Student: An aspartate on the target's helix lies right against the nanobody's CDR3 loop. Which proteins are these?

Tutor: The target is a dodecin domain-containing protein, and the binder is a VHH nanobody. Nothing here is measured: all structures and binding effects are computed.

Student: So we have this target sequence: MTQGTPLPRGREHRMSNHTYRVTEVVGTSPDGVDQAVRNAVTRASQTLRKLDWFEVTQVRGQIEDGQVAHWQVGLKLGFRLEESD

And this starting nanobody: QVQLVESGGGVVQPGRSLRLSCAASGSISSIDLMGWYRQAPGKQRELVASIIATNGGTNYADSVKGRFTISRDNSKNTMYLQMNSLKPEDTAVYYCYALRLRLRSSGKIESHYYWGQGTQVTVSS

A model of the two together, with the target as the first chain:
């Protein structure tokens, strides 16, 4: 998760004043944690707009024959809600 | 960039313990996941353990659960692998790694894996 650098006080209120829909998803892939994350983001973004941030919350591997057969990566995704201006 | 340096490997008898360290430097504030893989001669690299940067959540290979513990000391930017009850099957080169994930303005995820040079662990029987 990105933490913002402090801004001049007048600007902080406008720049930090977003509201987010937070969606929890699990991405999967046989090809790695990074691909599991990409799969989840791609699928969620098909129906939700303005993805601003993500947080990896869980990493699991499904094991077969001593090897990771599939990665299961839990994510929180932050989609910015549009302002009513 | 991120630089990772492992230490703490060695030769030990079965049943003994070792503690591996992985010191991280560079642009480490944006790392999402760190962990350890190992590779025995003639075998594919396999996951040992991982730790999530934001919440400290851990994941372990079944073969090491209950014997190995991954941890971090954020003040020293160092990750550790405490390896107890070592077995000959744990003999391998152990690599620390870090994964950076970056959300691009396009909405796509860009990833980079960083690897240490590896440290040898030999459990003689």
């Amino acid at each position: 998760m990105t933490q913002g650098t402090p801004l001049p006080r007048g600007r902080e209120h406008r720049m930090s004043n977003h509201t987010y829909r937070v969606t929890e998803v699990v991405g999967t892939s046989p090809d790695g944690v990074d691909q599991a994350v990409r799969n989840a983001v791609t699928r969620a973004s098909q129906t939700l707009r303005k993805l601003d941030w993500f947080e990896v919350t869980q990493v699991r591997g499904q094991i077969e024959d001593g090897q990771v057969a599939h990665w299961q990566v839990g994510l929180k995704l932050g989609f910015r809600l549009e302002e009513s201006d | 960039q991120v630089q990772l340096v492992e230490s703490g490997g060695g030769v030990v008898q079965p049943g003994r313990s070792l503690r591996l360290s992985c010191a991280a430097s560079g642009s480490i504030s944006s790392i999402d996941l760190m962990g350890w893989y190992r590779q025995a001669p003639g075998k594919q690299r396999e996951l040992v353990a991982s730790i999530i940067a934001t919440n400290g959540g851990t994941n372990y290979a079944d073969s090491v659960k209950g014997r190995f513990t991954i941890s971090r000391d954020n003040s020293k930017n160092t990750m550790y692998l405490q390896m107890n009850s070592l077995k000959p099957e744990d003999t391998a080169v152990y690599y620390c790694y870090a994964l950076r994930l970056r959300l691009r303005s396009s909405g796509k995820i860009e990833s980079h894996y960083y690897w240490g040079q590896g440290t040898q662990v030999t459990v003689s029987s």

Tutor: Yes, numbered sequentially along each chain, without an antibody scheme. That aspartate is the target's Asp34. The site spans its helix and neighboring strands, including Phe54 to Val59. Mutations are always in the binder, and the partners I name are the target's. Each step is compared with the current lead, initially the starting design.

Student: Take valine in place of Ser111 and aspartate in place of Tyr113, in CDR3. Both originals hydrogen-bond to target Asp34, and the serine also to Arg38. Does this affect binding?

Tutor: Yes, it is predicted to weaken it greatly, leaving no reliable binding geometry. Valine cannot make those side-chain bonds, and aspartate probably repels Asp34, though the effects aren't separated here.

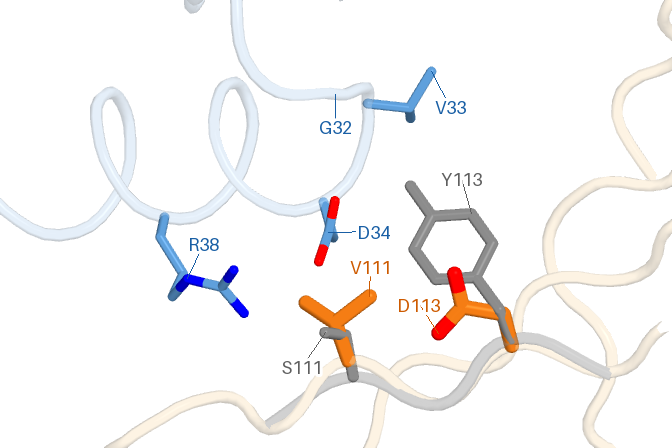
Valine at 111 and aspartate at 113 overlaid on the lead's pose near Asp34 and Arg38, with old side chains gray, new ones orange and target residues blue. Only one of the repeated predictions is pictured each time, with dashes for its possible hydrogen bonds; the text follows the consensus of the predictions, so the two can differ.

Student: CDR2's Thr54 hydrogen-bonds to the backbone of target Val56. Which binds more strongly, tyrosine in place of Thr54 or the current lead?

Tutor: The lead, by prediction. Tyrosine rests against Glu55 but gives up the backbone bond, which likely matters more.

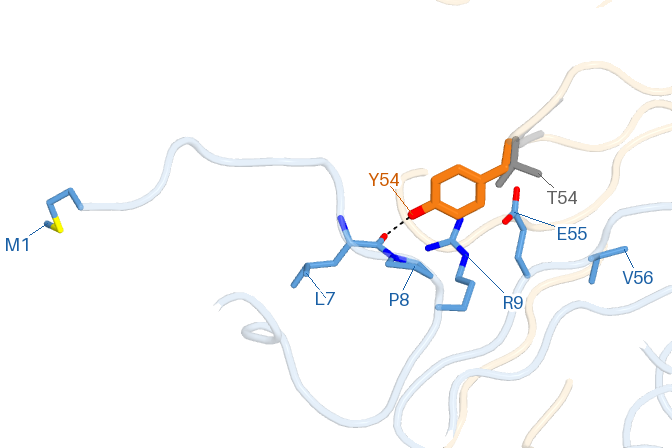
Tyrosine at 54 with target Glu55 and Val56.

Student: How does tyrosine in place of Ser50 fare? That CDR2 serine only grazes target Val59.

Tutor: About equally in the model, so it isn't kept. Tyrosine bonds to Val59's backbone and contacts Val59 and Trp71, but binder Leu47, Ile52 and Asn59 lose contacts, perhaps cancelling the gain.

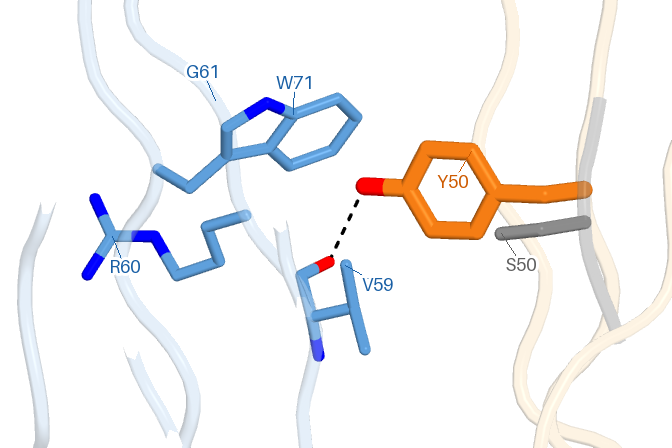
Tyrosine at 50 with target Val59 and Trp71.

Student: CDR3's Leu99 sits against target Val33 and Asp34. Does phenylalanine in place of Leu99 change anything?

Tutor: Yes, predicted binding drops sharply, and the nanobody's placement becomes uncertain. The ring may fit poorly against the helix.

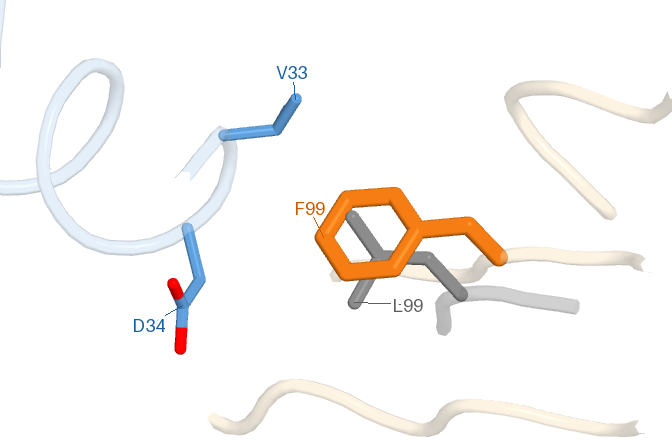
Phenylalanine at 99 with target Val33 and Asp34.

Student: CDR3's Leu103 covers target Leu51, Asp52, Trp53 and Phe54. How does isoleucine in place of Leu103, with aspartate in place of the Asp34-binding Tyr113, rank?

Tutor: The lead appears far stronger, and the variant finds no convincing position. Either altered branching or a negative charge near Asp34 could be responsible.

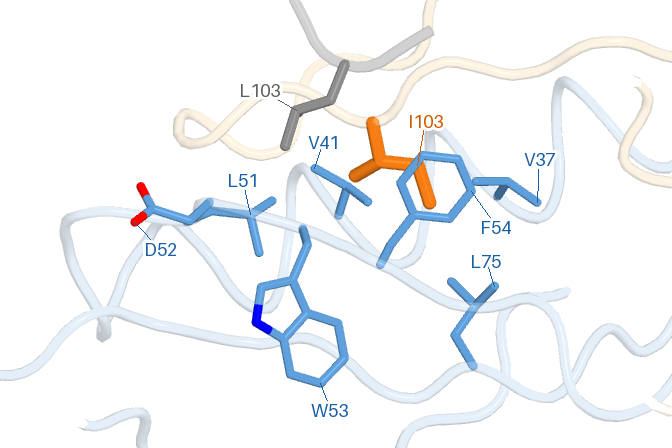
Isoleucine at 103 overlaid on the lead's pose near target Leu51 to Phe54.

Student: How does valine in place of Leu103 fare alone, on that same patch?

Tutor: Much worse in the prediction, with no dependable arrangement. Shorter and branched near the backbone, valine probably cannot fill the space as leucine does.

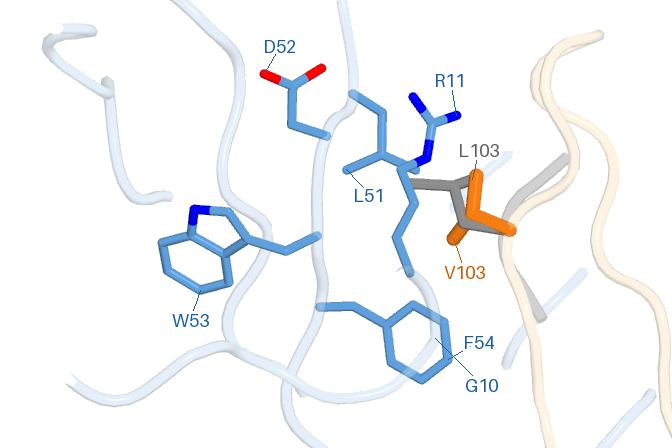
Valine at 103 with target Leu51 to Phe54.

Student: CDR2's Asn55 bonds to the backbone of target Thr57. Does serine in place of Asn55, plus tyrosine in place of Leu99 beside Val33 and Asp34, matter?

Tutor: Yes, computed binding is far weaker and the complex is poorly defined. Another ring at 99 could explain that, so serine's own effect remains unknown.

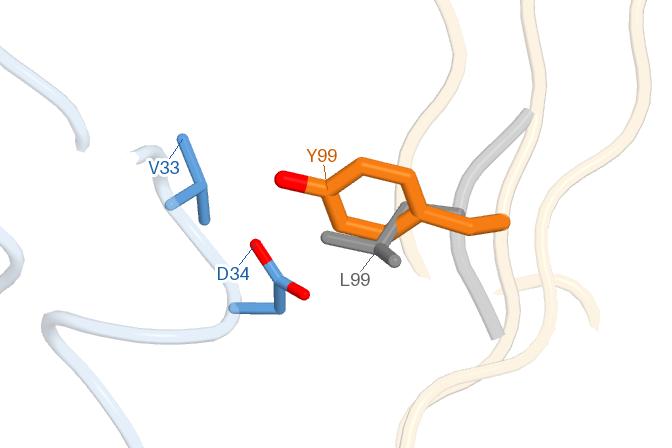
Tyrosine at 99 overlaid on the lead's pose near target Val33 and Asp34.

Student: CDR2's Asn59 touches target Val59, while CDR3's Ile109 meets Val37, Arg38, Val41 and Phe54. Which is stronger, the lead or aspartate in place of Asn59 with valine in place of Ile109?

Tutor: Neither; the predictions look equivalent, and the lead stays. Aspartate trades Val59 for a bond to Gly61's backbone. Valine keeps isoleucine's partners and adds a bond from its backbone to Arg38, suggesting a slightly smaller hydrophobic group suffices.

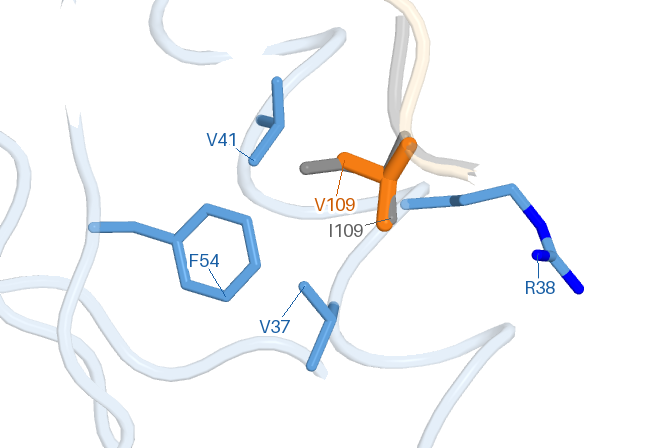
Valine at 109 with target Val37, Arg38, Val41 and Phe54.

Student: How does glycine in place of Leu99 fare, against Val33 and Asp34?

Tutor: Far worse in the model, with no settled placement. Removing the side chain presumably leaves a gap and loosens the loop, so simply making room doesn't help.

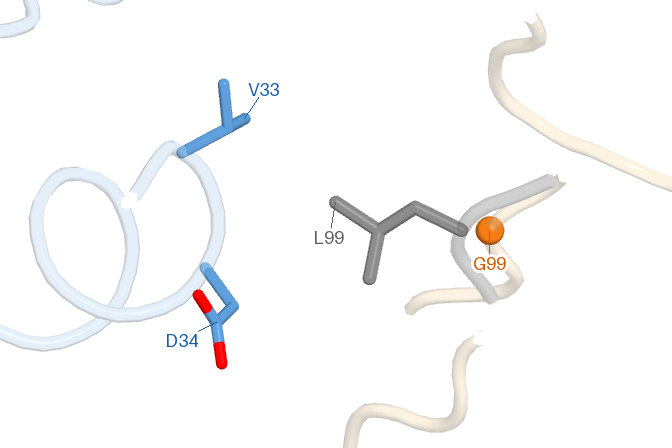
Glycine at 99 overlaid on the lead's pose near target Val33 and Asp34.

Student: CDR1's Asp32 just brushes target Phe54. Does tryptophan in place of Asp32, with tryptophan in place of Leu99 on the helix, do anything?

Tutor: Yes, expected binding falls steeply, and no trustworthy complex emerges. Position 99 seems to need leucine's size and shape, so we learn little about 32.

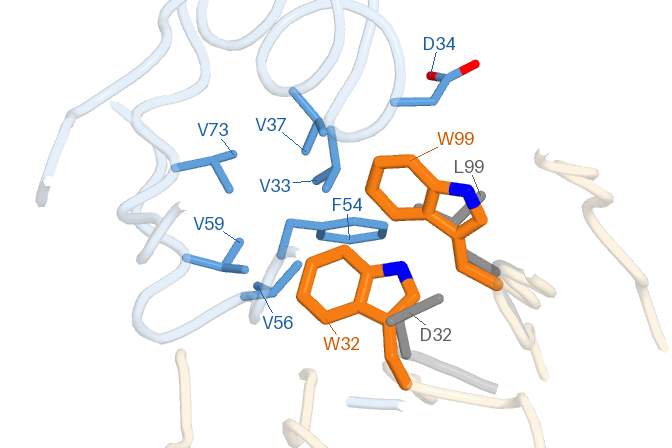
Tryptophans at 32 and 99 overlaid on the lead's pose near target Val33, Asp34 and Phe54.

Student: How does arginine in place of Asp32, at that same fringe of Phe54, rank against the lead?

Tutor: The variant is predicted to be stronger and becomes the current lead. Arginine lies against Phe54 and bonds to its backbone, although binder Asn59 loses its Val59 contact. Its length and hydrogen-bond donors probably reach the strand where aspartate cannot.

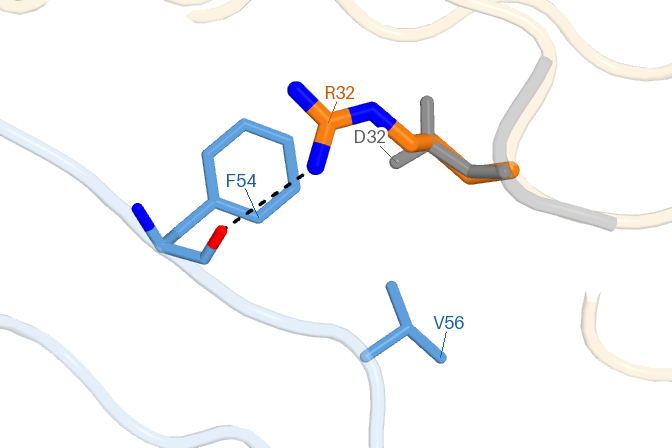
Arginine at 32 with target Phe54 and Val56.

Student: Binder Thr54 now only skims target Glu55 and Val56, and CDR3's Arg100 has no stable partner. How does glutamine in place of Thr54, with glutamate in place of Arg100, fare?

Tutor: Better in the model, and both carry forward. Glutamine contacts Glu55 and also bonds to Val56's backbone, a combination tyrosine missed. Glutamate makes no lasting contact. The glutamine is a plausible explanation, but neither mutation is isolated.

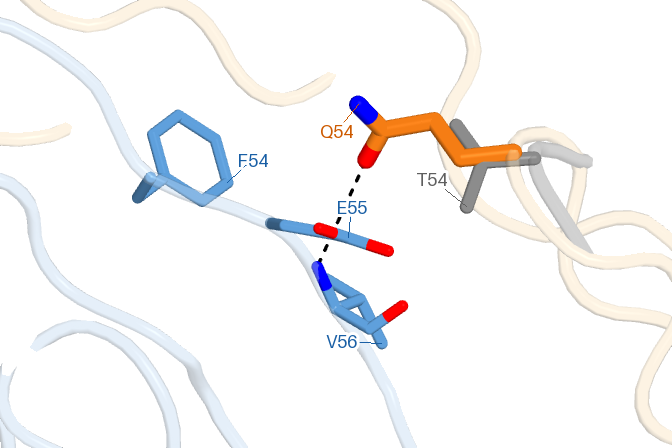
Glutamine at 54 with target Glu55 and Val56.

Student: Does alanine in place of Ile109, with tyrosine in place of Ser111, affect binding? The isoleucine covers target Val37, Arg38, Val41 and Phe54; the serine bonds to Asp34 and Arg38.

Tutor: Yes, the prediction is much weaker, with no clear docking position. Alanine may leave a hydrophobic patch uncovered, while tyrosine may crowd the serine's small polar niche.

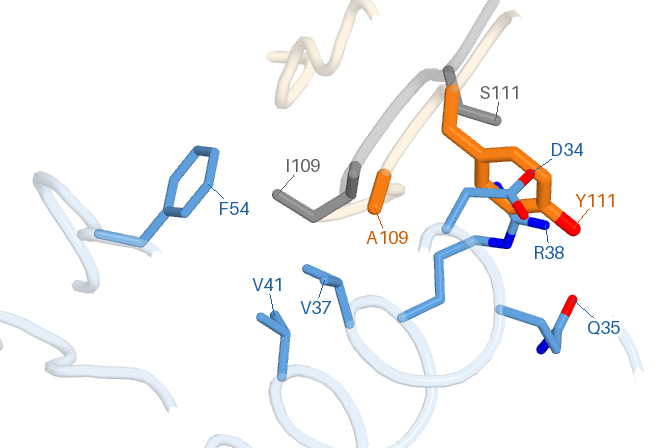
Alanine at 109 and tyrosine at 111 overlaid on the lead's pose near target Asp34, Val37 and Arg38.

Student: CDR2's Ile52 lies along target Val56 to Val59, and Tyr113 bonds to Asp34's side chain and the Val33 and Asp34 backbone. How does leucine in place of Ile52, with phenylalanine in place of Tyr113, rank?

Tutor: The lead is computed to bind far more strongly, and the variant's orientation is unresolved. Reshaped strand packing or the missing hydroxyl could be the cause.

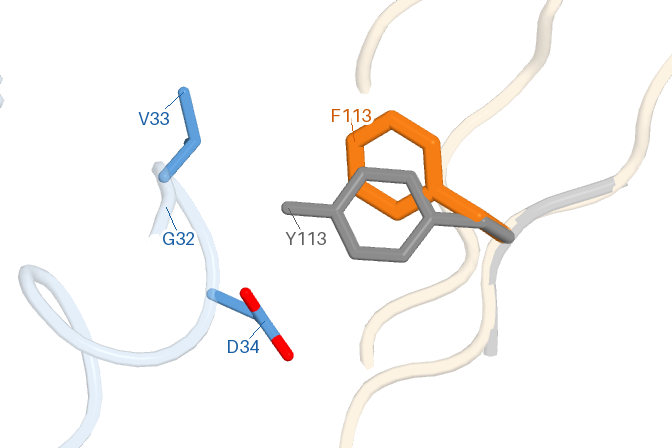
Phenylalanine at 113 overlaid on the lead's pose near target Val33 and Asp34.

Student: How does phenylalanine in place of Tyr113 fare alone, at those same contacts?

Tutor: Far worse by prediction, again without a credible complex. Only the hydroxyl is removed, so its bonds around Asp34 appear crucial. This loss could explain the previous step, leaving leucine at 52 unjudged.

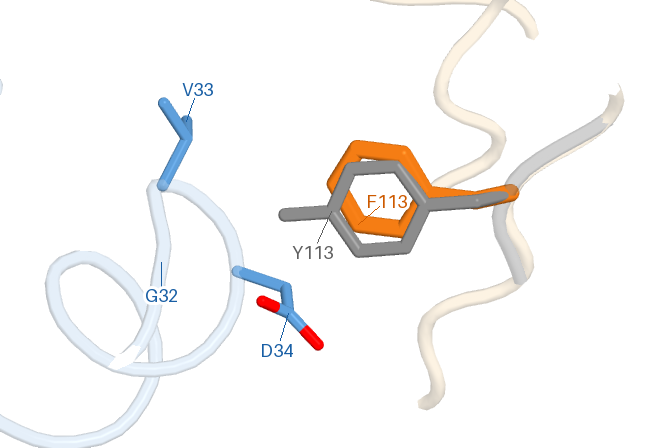
The single phenylalanine mutation at 113 overlaid on the lead's pose near target Val33 and Asp34.

Student: Does tyrosine in place of Ser50, with valine in place of Ala53, do anything? The serine grazes target Val59; the CDR2 alanine has no regular partner.

Tutor: Yes, it strengthens predicted binding, and both enter the lead. Tyrosine bonds to Val59's backbone and contacts Val59, Ile63 and Trp71, while valine gains no steady partner. Binder Arg32, Glu46 and Leu47 add contacts with Val56, Gly66 and Ile63, respectively; binder Leu33, Ile52 and Tyr113 lose some. Tyrosine alone was neutral earlier, so valine or the intervening mutations may help it settle.

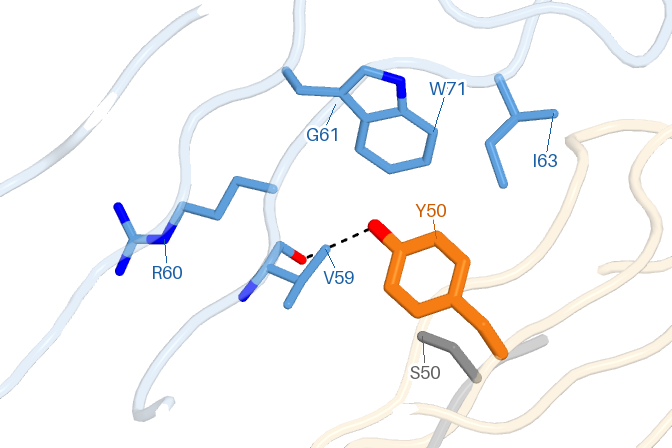
Tyrosine at 50 with target Val59, Ile63 and Trp71.

Student: With Tyr50 holding those partners and Leu103 covering target Leu51 to Phe54, how does phenylalanine in place of each rank?

Tutor: The lead appears much stronger. Position 50 loses its hydrogen bond and Ile63, position 103 loses Trp53, and binder Leu47 loses Gly66 and Trp71. New bonds from binder Asn59 and Ile109 apparently don't compensate, but the blame can't be divided.

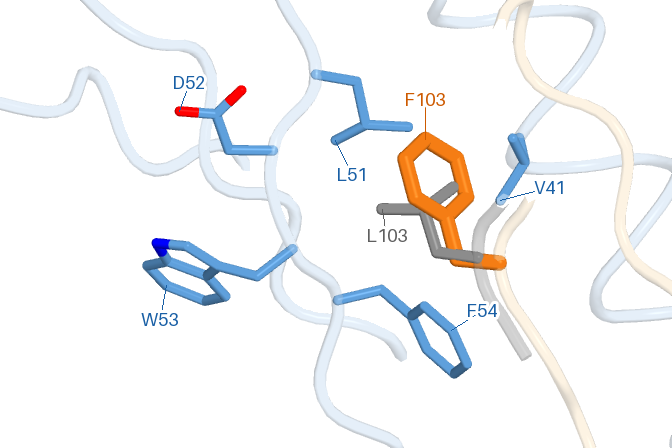
Phenylalanine at 103 with target Leu51 to Phe54.

Student: Which design is best overall?

Tutor: The one with Arg32, Tyr50, Val53, Gln54 and Glu100, confidently modelled and predicted to bind far better than the start: QVQLVESGGGVVQPGRSLRLSCAASGSISSIRLMGWYRQAPGKQRELVAYIIVQNGGTNYADSVKGRFTISRDNSKNTMYLQMNSLKPEDTAVYYCYALELRLRSSGKIESHYYWGQGTQVTVSS

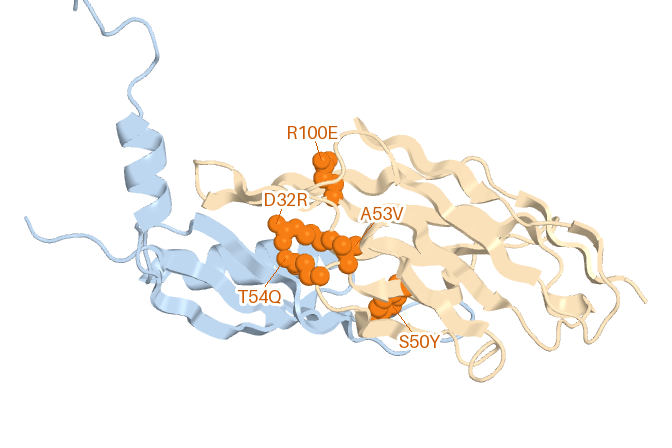
The final complex, target pale blue and binder pale orange, with changed side chains as orange spheres.

Student: So what does this target want from a binder?

Tutor: The predictions favor hydroxyls around its Asp34, from binder Tyr113 and probably Ser111, surrounded by well-fitted aliphatic side chains: leucines at 99, 101 and 103, and isoleucine or perhaps valine at 109. Along the target's strand, they favor side chains that reach the backbone: Arg32 to Phe54, Gln54 to Val56, Asn55 to Thr57 and Tyr50 to Val59, with Ile52 and framework Leu47 adding hydrophobic cover. They disfavor rings or glycine at 99, valine at 103, tyrosine at 54 and losing Tyr113's hydroxyl. The predicted gains come from variants that retain CDR3's contacts while filling out loose ones in CDR1 and CDR2.